Substitutions in a nanobody directed at a TlpA family disulfide reductase

The starting design was a 121-residue nanobody (VHH) modelled against a TlpA family protein disulfide reductase from Bacteroidota. It sat with its CDRs and part of its framework across a target helix, while CDR3 also reached a neighbouring patch. All structures and changes in binding were computed, and none was measured in the laboratory.

Target sequence: MKKLFFIALLSTFMGFSFAQQAPVAGPAIGEKAPELAFQNPEGKIIKLSDLKGKVVLIDFWAAWCRPCRMENPNVVKAYNKFHSKGFEVFSVSLDGDKASWINAIQADGLIWPYHVSDLMKWQSKAAAIYGVRSIPHTVLVGKDGRIIAKNLRGPALEQALEQIFK

Starting design: QVQLVESGGGLVQAGGSLRLSCAASGFTFSKANFHWYRQAPGKEREWVAAIFSKNGRTHYADSVKGRFTISRDNAKNTVYLQMNSLKPEDTAVYYCNVQIPRTATDYEKYWGQGTQVTVSS

Modelled complex:
Amino acid sequence: MKKLFFIALLSTFMGFSFAQQAPVAGPAIGEKAPELAFQNPEGKIIKLSDLKGKVVLIDFWAAWCRPCRMENPNVVKAYNKFHSKGFEVFSVSLDGDKASWINAIQADGLIWPYHVSDLMKWQSKAAAIYGVRSIPHTVLVGKDGRIIAKNLRGPALEQALEQIFK
Amino acid sequence: QVQLVESGGGLVQAGGSLRLSCAASGFTFSKANFHWYRQAPGKEREWVAAIFSKNGRTHYADSVKGRFTISRDNAKNTVYLQMNSLKPEDTAVYYCNVQIPRTATDYEKYWGQGTQVTVSS
């Protein structure tokens, strides 16, 4: 009687363990970048697949994220240097407030047109799809739509782009 | 003391126009970015438009684009929302918003009291 009850509790606990599995891991290097289709600040749907044929930096950030804001000048520098060679930035914001998001885009000079968010902070569907658990988080996508690298920051981003566009 | 005071709301027939004003004081107006929001009964507050201090760029929600125009008058410390071709769906309390930076990532957010816009069929 007590041993059978204990086995039932273990089965229930194993059920809880399966229900509490870690979020799905993001795509691996070499895999096709999963589609992202979310609203820009004006409410228009912008799709990652619209940038196929470009080298794309997917940049997960937020206005409230100090390290993200400190990295943004490096992304702007890379954009200015390589955009004419076929480099694009696809920014995914984990903001919950549209005014804060728009103000930060302006303040940091994020001049590219591809800015998306579902305004759900850490409940972001985009973050879930890419397995993003901390920001800043970046994914570099090649012209064929496959992931080349992750989390290139500072000089590493420009160095990688120099190799790609040499 | 930061203050934002909206005015210019009222009752208007569909297809009509209104101009909202937001008089601002207590901070350097010419350096601030302004936003209009609206809140219909039973709904969450919805962003409508923005005007930046630098370069005067404007942004609009798709639902109002082409019908609403945000502008600013630095001499009068006033932000405007010109609302044309009004629809019953535009019925809401309209709020002026400013976010004044404390740091690069931390902002003080200020709201006006709101002004009611009612669009009848």

Residues were numbered sequentially along each chain, without an antibody scheme. Binder N33, H35, Y37, W47, F52 and Q99 covered the target from D97 to Q106, and binder K109 formed a salt bridge with target D97. At the edges, binder H59 and D62 met target E42, while binder A104 and T105 engaged target W64, R66 and R69. Each variant was made from, and compared with, the best design so far, termed the template.

1. K to Y at position 54 replaced a CDR2 lysine that grazed target Q106. The predicted annotation was roughly affinity-neutral, and the template was kept. The tyrosine lay against target R69 and A107, but in a different binder pose, so these were not simple additions to the original interface.

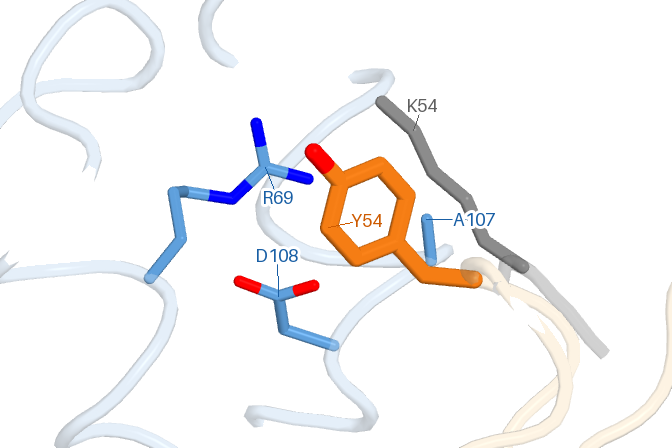
K to Y at position 54 near target R69, A107 and D108, with the old binder laid onto the new pose (old side chain gray, new orange, target residues blue). In every panel, a dashed line is a polar contact in that particular model; the text counts only contacts that most of the models share.

2. N to V at position 97 and T to I at position 103 altered CDR3 residues in marginal contact with target A99 and R66, respectively. With both installed, the nanobody was predicted to be a far inferior binder. It could not be placed reliably, which such slight original contacts did not explain.

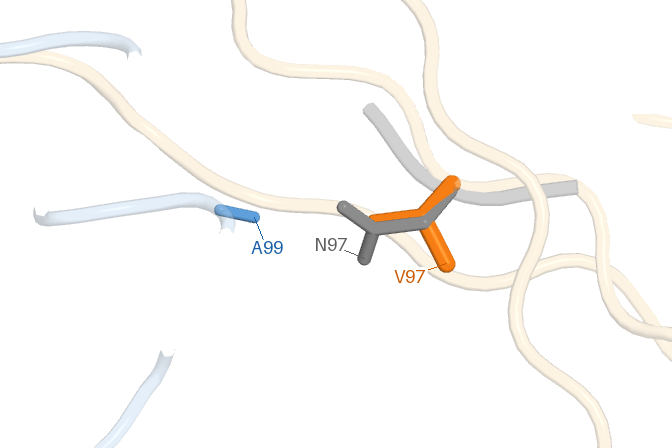
N to V at position 97, with target A99.

3. N to W at position 55 and T to W at position 105 replaced an asparagine that brushed target Q106 and a threonine nestled against target W64, R66 and R69. When these went in, predicted affinity fell steeply. No dependable pose emerged. Tryptophan may have been too large for the threonine's site, although neither substitution was tried alone.

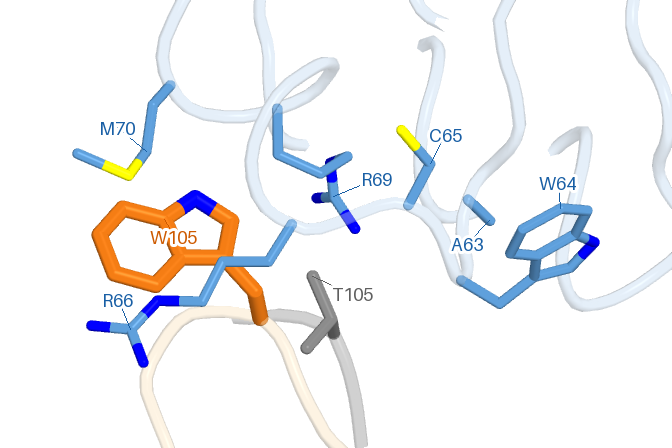
T to W at position 105, with target W64, R66, R69 and their neighbours.

4. F to Y at position 52 and R to W at position 57 changed a ring resting on target I102 and Q106 and an arginine at the fringe of that glutamine. The pair was predicted to be strongly affinity-reducing. The binding mode became uncertain, perhaps because of a hydroxyl beside a nonpolar surface, the bulky indole, or both.

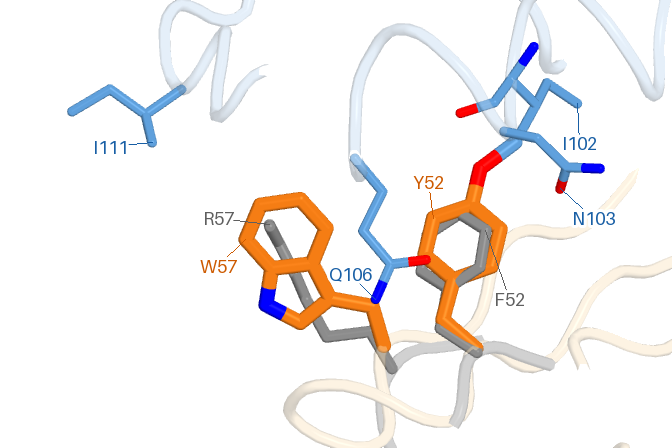
F to Y at position 52 and R to W at position 57, with target I102, N103, Q106 and I111.

5. A to L at position 50 enlarged a CDR2 residue that just reached target I102. With leucine installed, the design was expected to be a much poorer binder. No well-defined complex was obtained, suggesting that there was little room for a larger side chain against the helix.

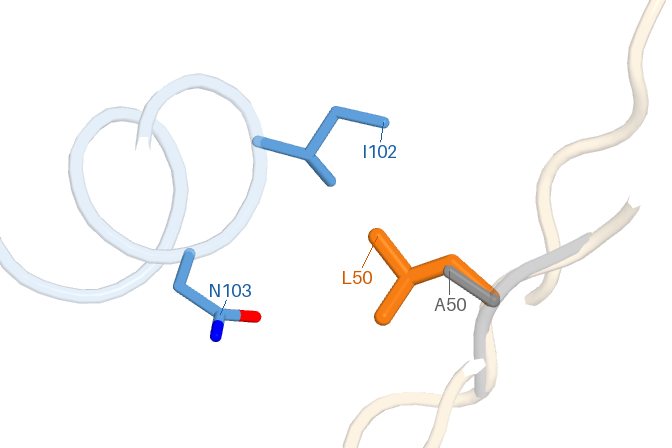
A to L at position 50 near target I102 and N103, with the variant laid onto the earlier pose.

6. N to Q at position 55 and R to H at position 57 exchanged CDR2 residues that skimmed target Q106. Predicted affinity held about level, and the template was unchanged. Neither new residue touched the target consistently, so the original light contacts appeared dispensable.

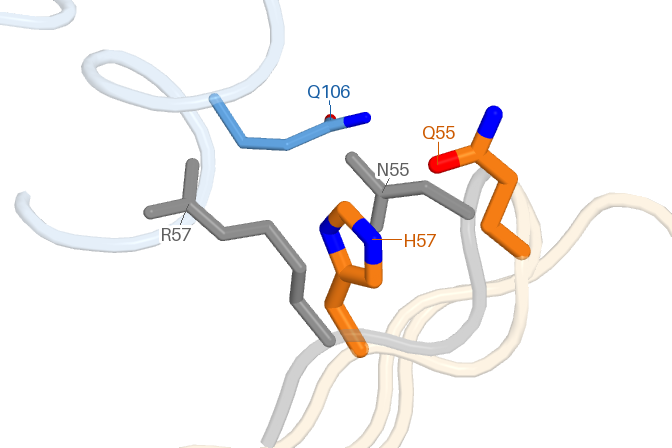
R to H at position 57 and N to Q at position 55, with target Q106.

7. F to V at position 52 and T to K at position 105 replaced the ring on target I102 and Q106 and the threonine on target W64, R66 and R69. The computed annotation was strongly affinity-reducing. The nanobody had no reliable placement. Valine may have been too short, or the target arginines may have repelled the lysine.

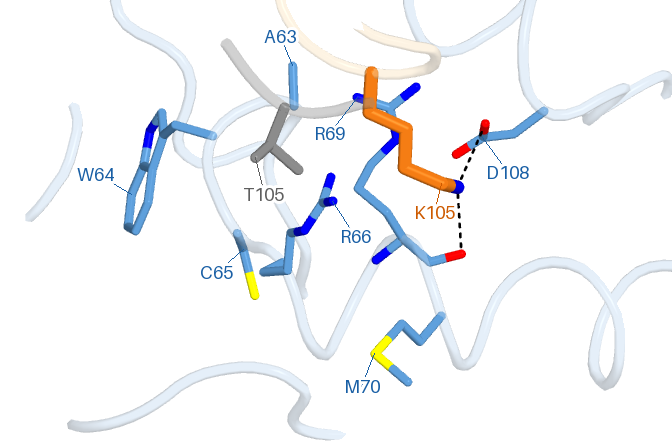
T to K at position 105, with target W64, R66, R69 and surrounding residues.

8. R to T at position 57 and Y to I at position 107 removed glancing contacts with target Q106 and R69, respectively. The variant was predicted to be a superior binder and became the template. Neither new residue made a persistent contact. Binder N33 lost its hydrogen bond to target N103, and binder D62 and T105 no longer rested on target E42 and R69, respectively. The contacts did not account for the gain.

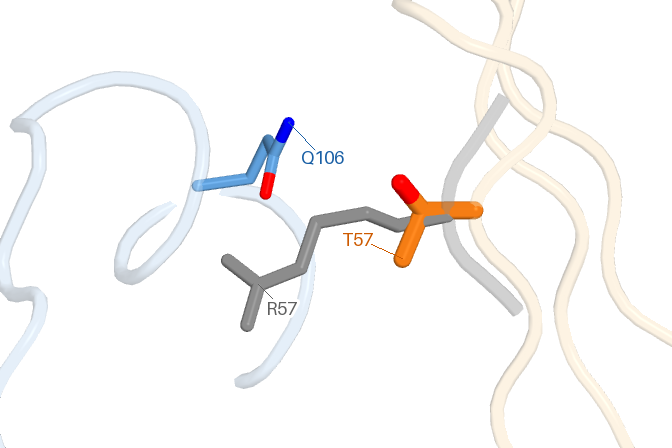
R to T at position 57, with target Q106.

9. F to L at position 52 exchanged the ring lying on target I102 and Q106 for a branched aliphatic group. Predicted affinity rose sharply, and the substitution was carried forward. Leucine kept the same partners, while binder N33 settled against target N103 and hydrogen-bonded to both it and target Q106. The smaller hydrophobe probably let this polar neighbour approach the helix.

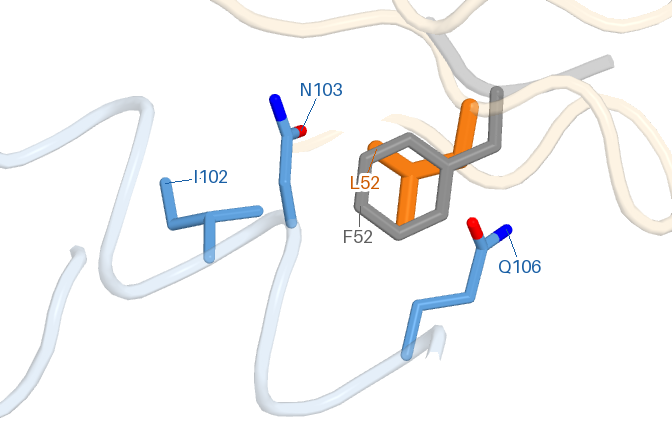
F to L at position 52, with target I102, N103 and Q106.

10. T to D at position 105 put a charge where threonine met target W64 and R66. It was modelled as strongly affinity-reducing. Aspartate formed a salt bridge with target R66 but left W64, and the backbone of binder A104 lost its hydrogen bond to target R69. The charge pair apparently did not repay these losses.

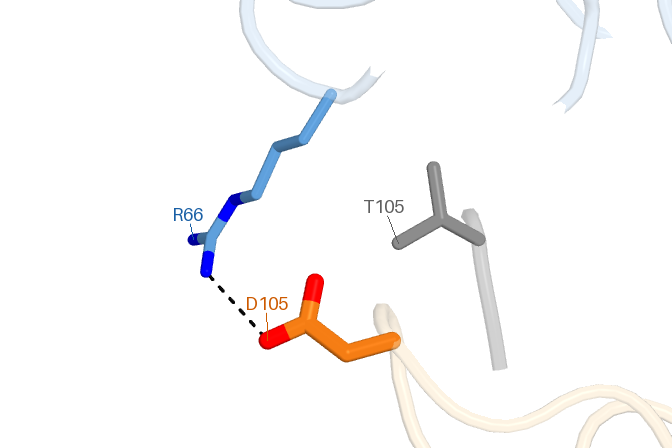
T to D at position 105 near target R66, with the old binder laid onto the new pose.

11. L to R at position 52 replaced the leucine seated on target I102 and Q106. With arginine installed, a far weaker binder was predicted. Its pose was unresolved, plausibly because a long, charged side chain suited the nonpolar isoleucine surface poorly.

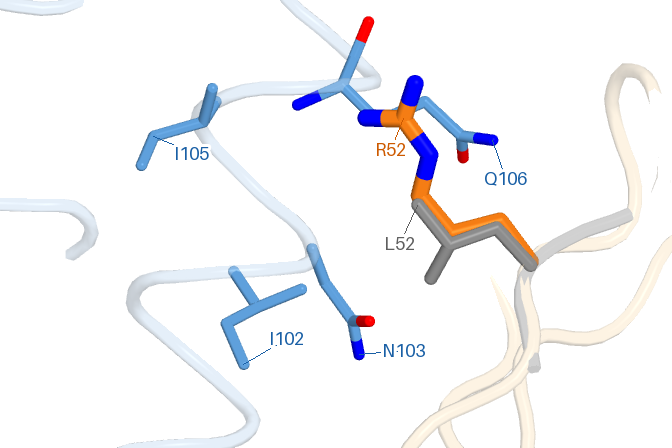
L to R at position 52 near target I102, N103, I105 and Q106, with the variant laid onto the earlier pose.

12. A to P at position 104 altered a CDR3 residue whose backbone hydrogen-bonded to target R69. When proline went in, computed affinity stayed much the same, and the template was retained. The bond persisted, consistent with a main-chain contact that did not require alanine.

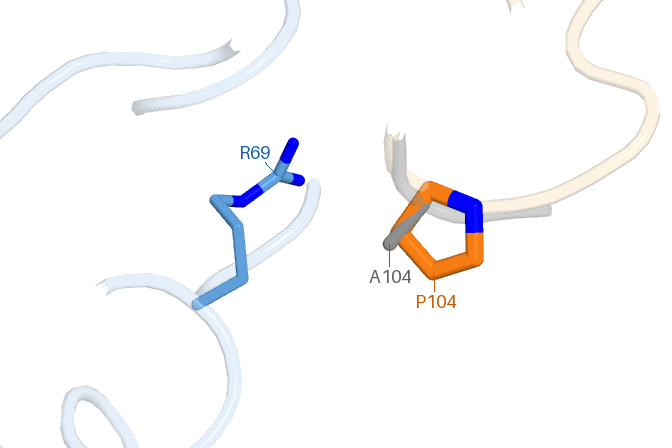
A to P at position 104, with target R69.

13. Q to L at position 99 was combined with A to L at position 104. The glutamine had hydrogen-bonded to target D97 and S100 and lain against target A99 and S100, while the alanine backbone had bonded to target R69. The pair was predicted to be affinity-enhancing and entered the template. Binder L99 kept the packing without the hydrogen bonds, and binder L104 added packing against target R69 to its backbone bond. Nonpolar contact at either site may have helped, but their contributions were not separated.

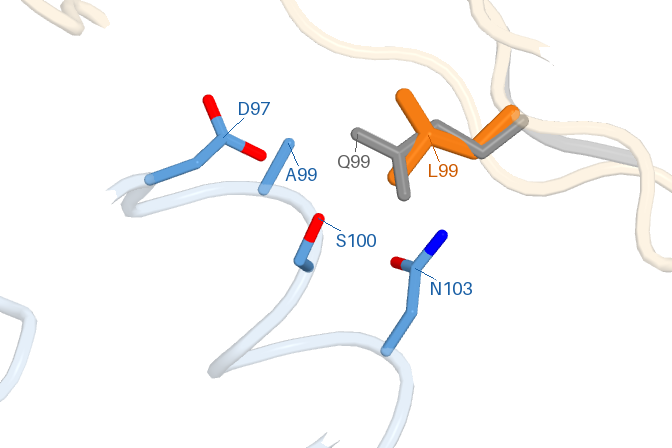
Q to L at position 99, with target D97, A99, S100 and N103.

14. N to V at position 33 and K to R at position 54 replaced the CDR1 asparagine bonded to target N103 and Q106 and a lysine that only brushed the latter. The result was expected to be a much inferior binder. Arginine leaned on target Q106, whereas valine made no lasting contact. Loss of the amide's hydrogen bonds was the likelier cause, though it was not isolated.

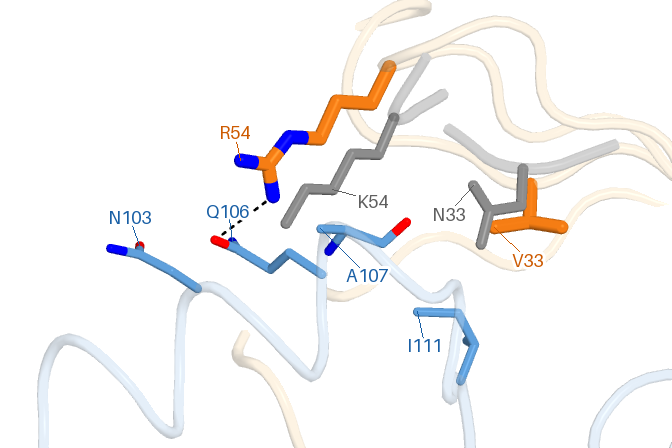
N to V at position 33 and K to R at position 54 near target N103, Q106, A107 and I111, with the old binder laid onto the new pose.

15. L to Y at position 52 returned a ring to the site facing target I102 and Q106. Modelled affinity fell substantially. Tyrosine additionally touched target N103, as did binder L99, and binder K109 gained a hydrogen bond to target S100. However, binder N33 lost its bond to target Q106, binder H35 left target I102, and binder H59 switched its bond from target E42 to Q106. The larger side chain seemed to disturb its neighbours' fit.

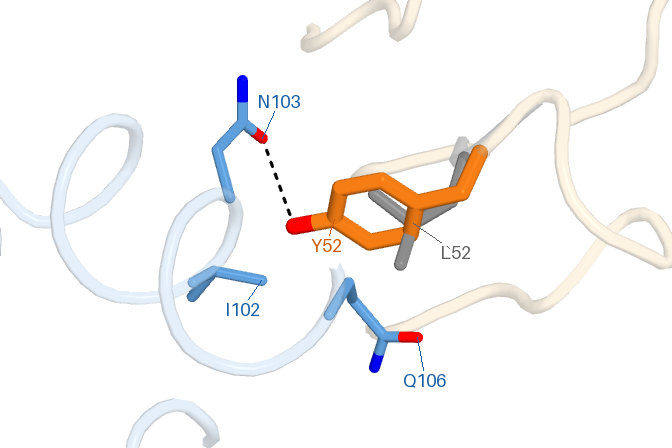
L to Y at position 52, with target I102, N103 and Q106.

16. L to A at position 99 and K to E at position 109 shortened the residue covering target A99 and S100 and reversed the charge paired with target D97. The predicted annotation was severely affinity-reducing. No trustworthy pose was found. Repulsion between carboxylates, lost packing, or both could have been responsible.

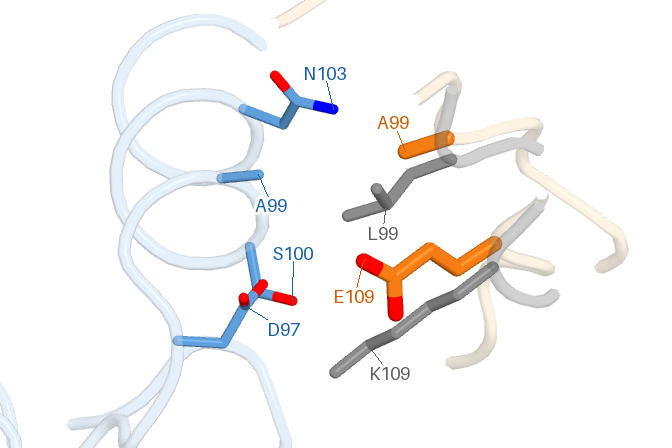
K to E at position 109 and L to A at position 99 near target D97, A99, S100 and N103, with the variant laid onto the earlier pose.

17. L to D at position 52 and L to E at position 104 introduced acids where the first leucine met target I102 and Q106 and the second met target R69. With both installed, the nanobody was predicted to bind far less well. Its placement was uncertain. Burying a carboxylate against target I102 was a plausible penalty, though the glutamate may also have contributed.

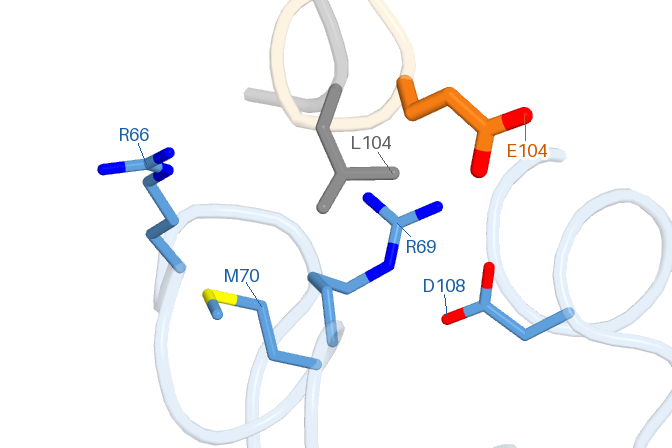
L to E at position 104 near target R66, R69, M70 and D108, with the variant laid onto the earlier pose.

The best design overall was variant 13, which had a confidently modelled interface and was predicted to bind far better than the starting design. It carried F to L at position 52, R to T at position 57, Q to L at position 99, A to L at position 104 and Y to I at position 107.

Final design: QVQLVESGGGLVQAGGSLRLSCAASGFTFSKANFHWYRQAPGKEREWVAAILSKNGTTHYADSVKGRFTISRDNAKNTVYLQMNSLKPEDTAVYYCNVLIPRTLTDIEKYWGQGTQVTVSS

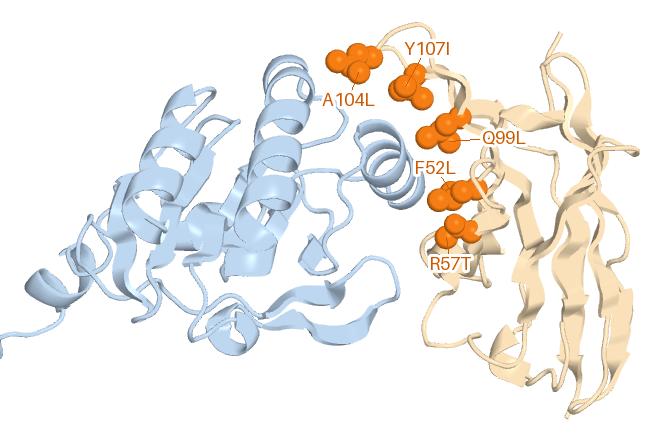
The whole final complex, with the target pale blue, the binder pale orange and side chains that differ from the start as orange spheres.

The predictions favored a close, uncrowded fit along the target helix. The clearest preference was for leucine at binder position 52, against target I102 and Q106, with a small residue at position 50. Binder N33 and H35 supplied hydrogen bonds to target N103, aromatic Y37 and W47 of the binder covered the start of the helix, and positively charged binder K109 paired with target D97. Target E42 was held by binder H59, K65 and the backbones of Y60 and D62. These supporting positions were not varied individually.

In CDR3, the predictions favored leucines at positions 99 and 104, assessed together, and a compact, neutral threonine at position 105 against target W64 and R66. Peripheral binder positions 54, 55, 57 and 107 tolerated some change. The predictions argued against leucine at position 50, tyrosine or arginine at position 52 and aspartate at position 105, and, from paired substitutions only, against removing the amide at position 33 or reversing the charge at position 109.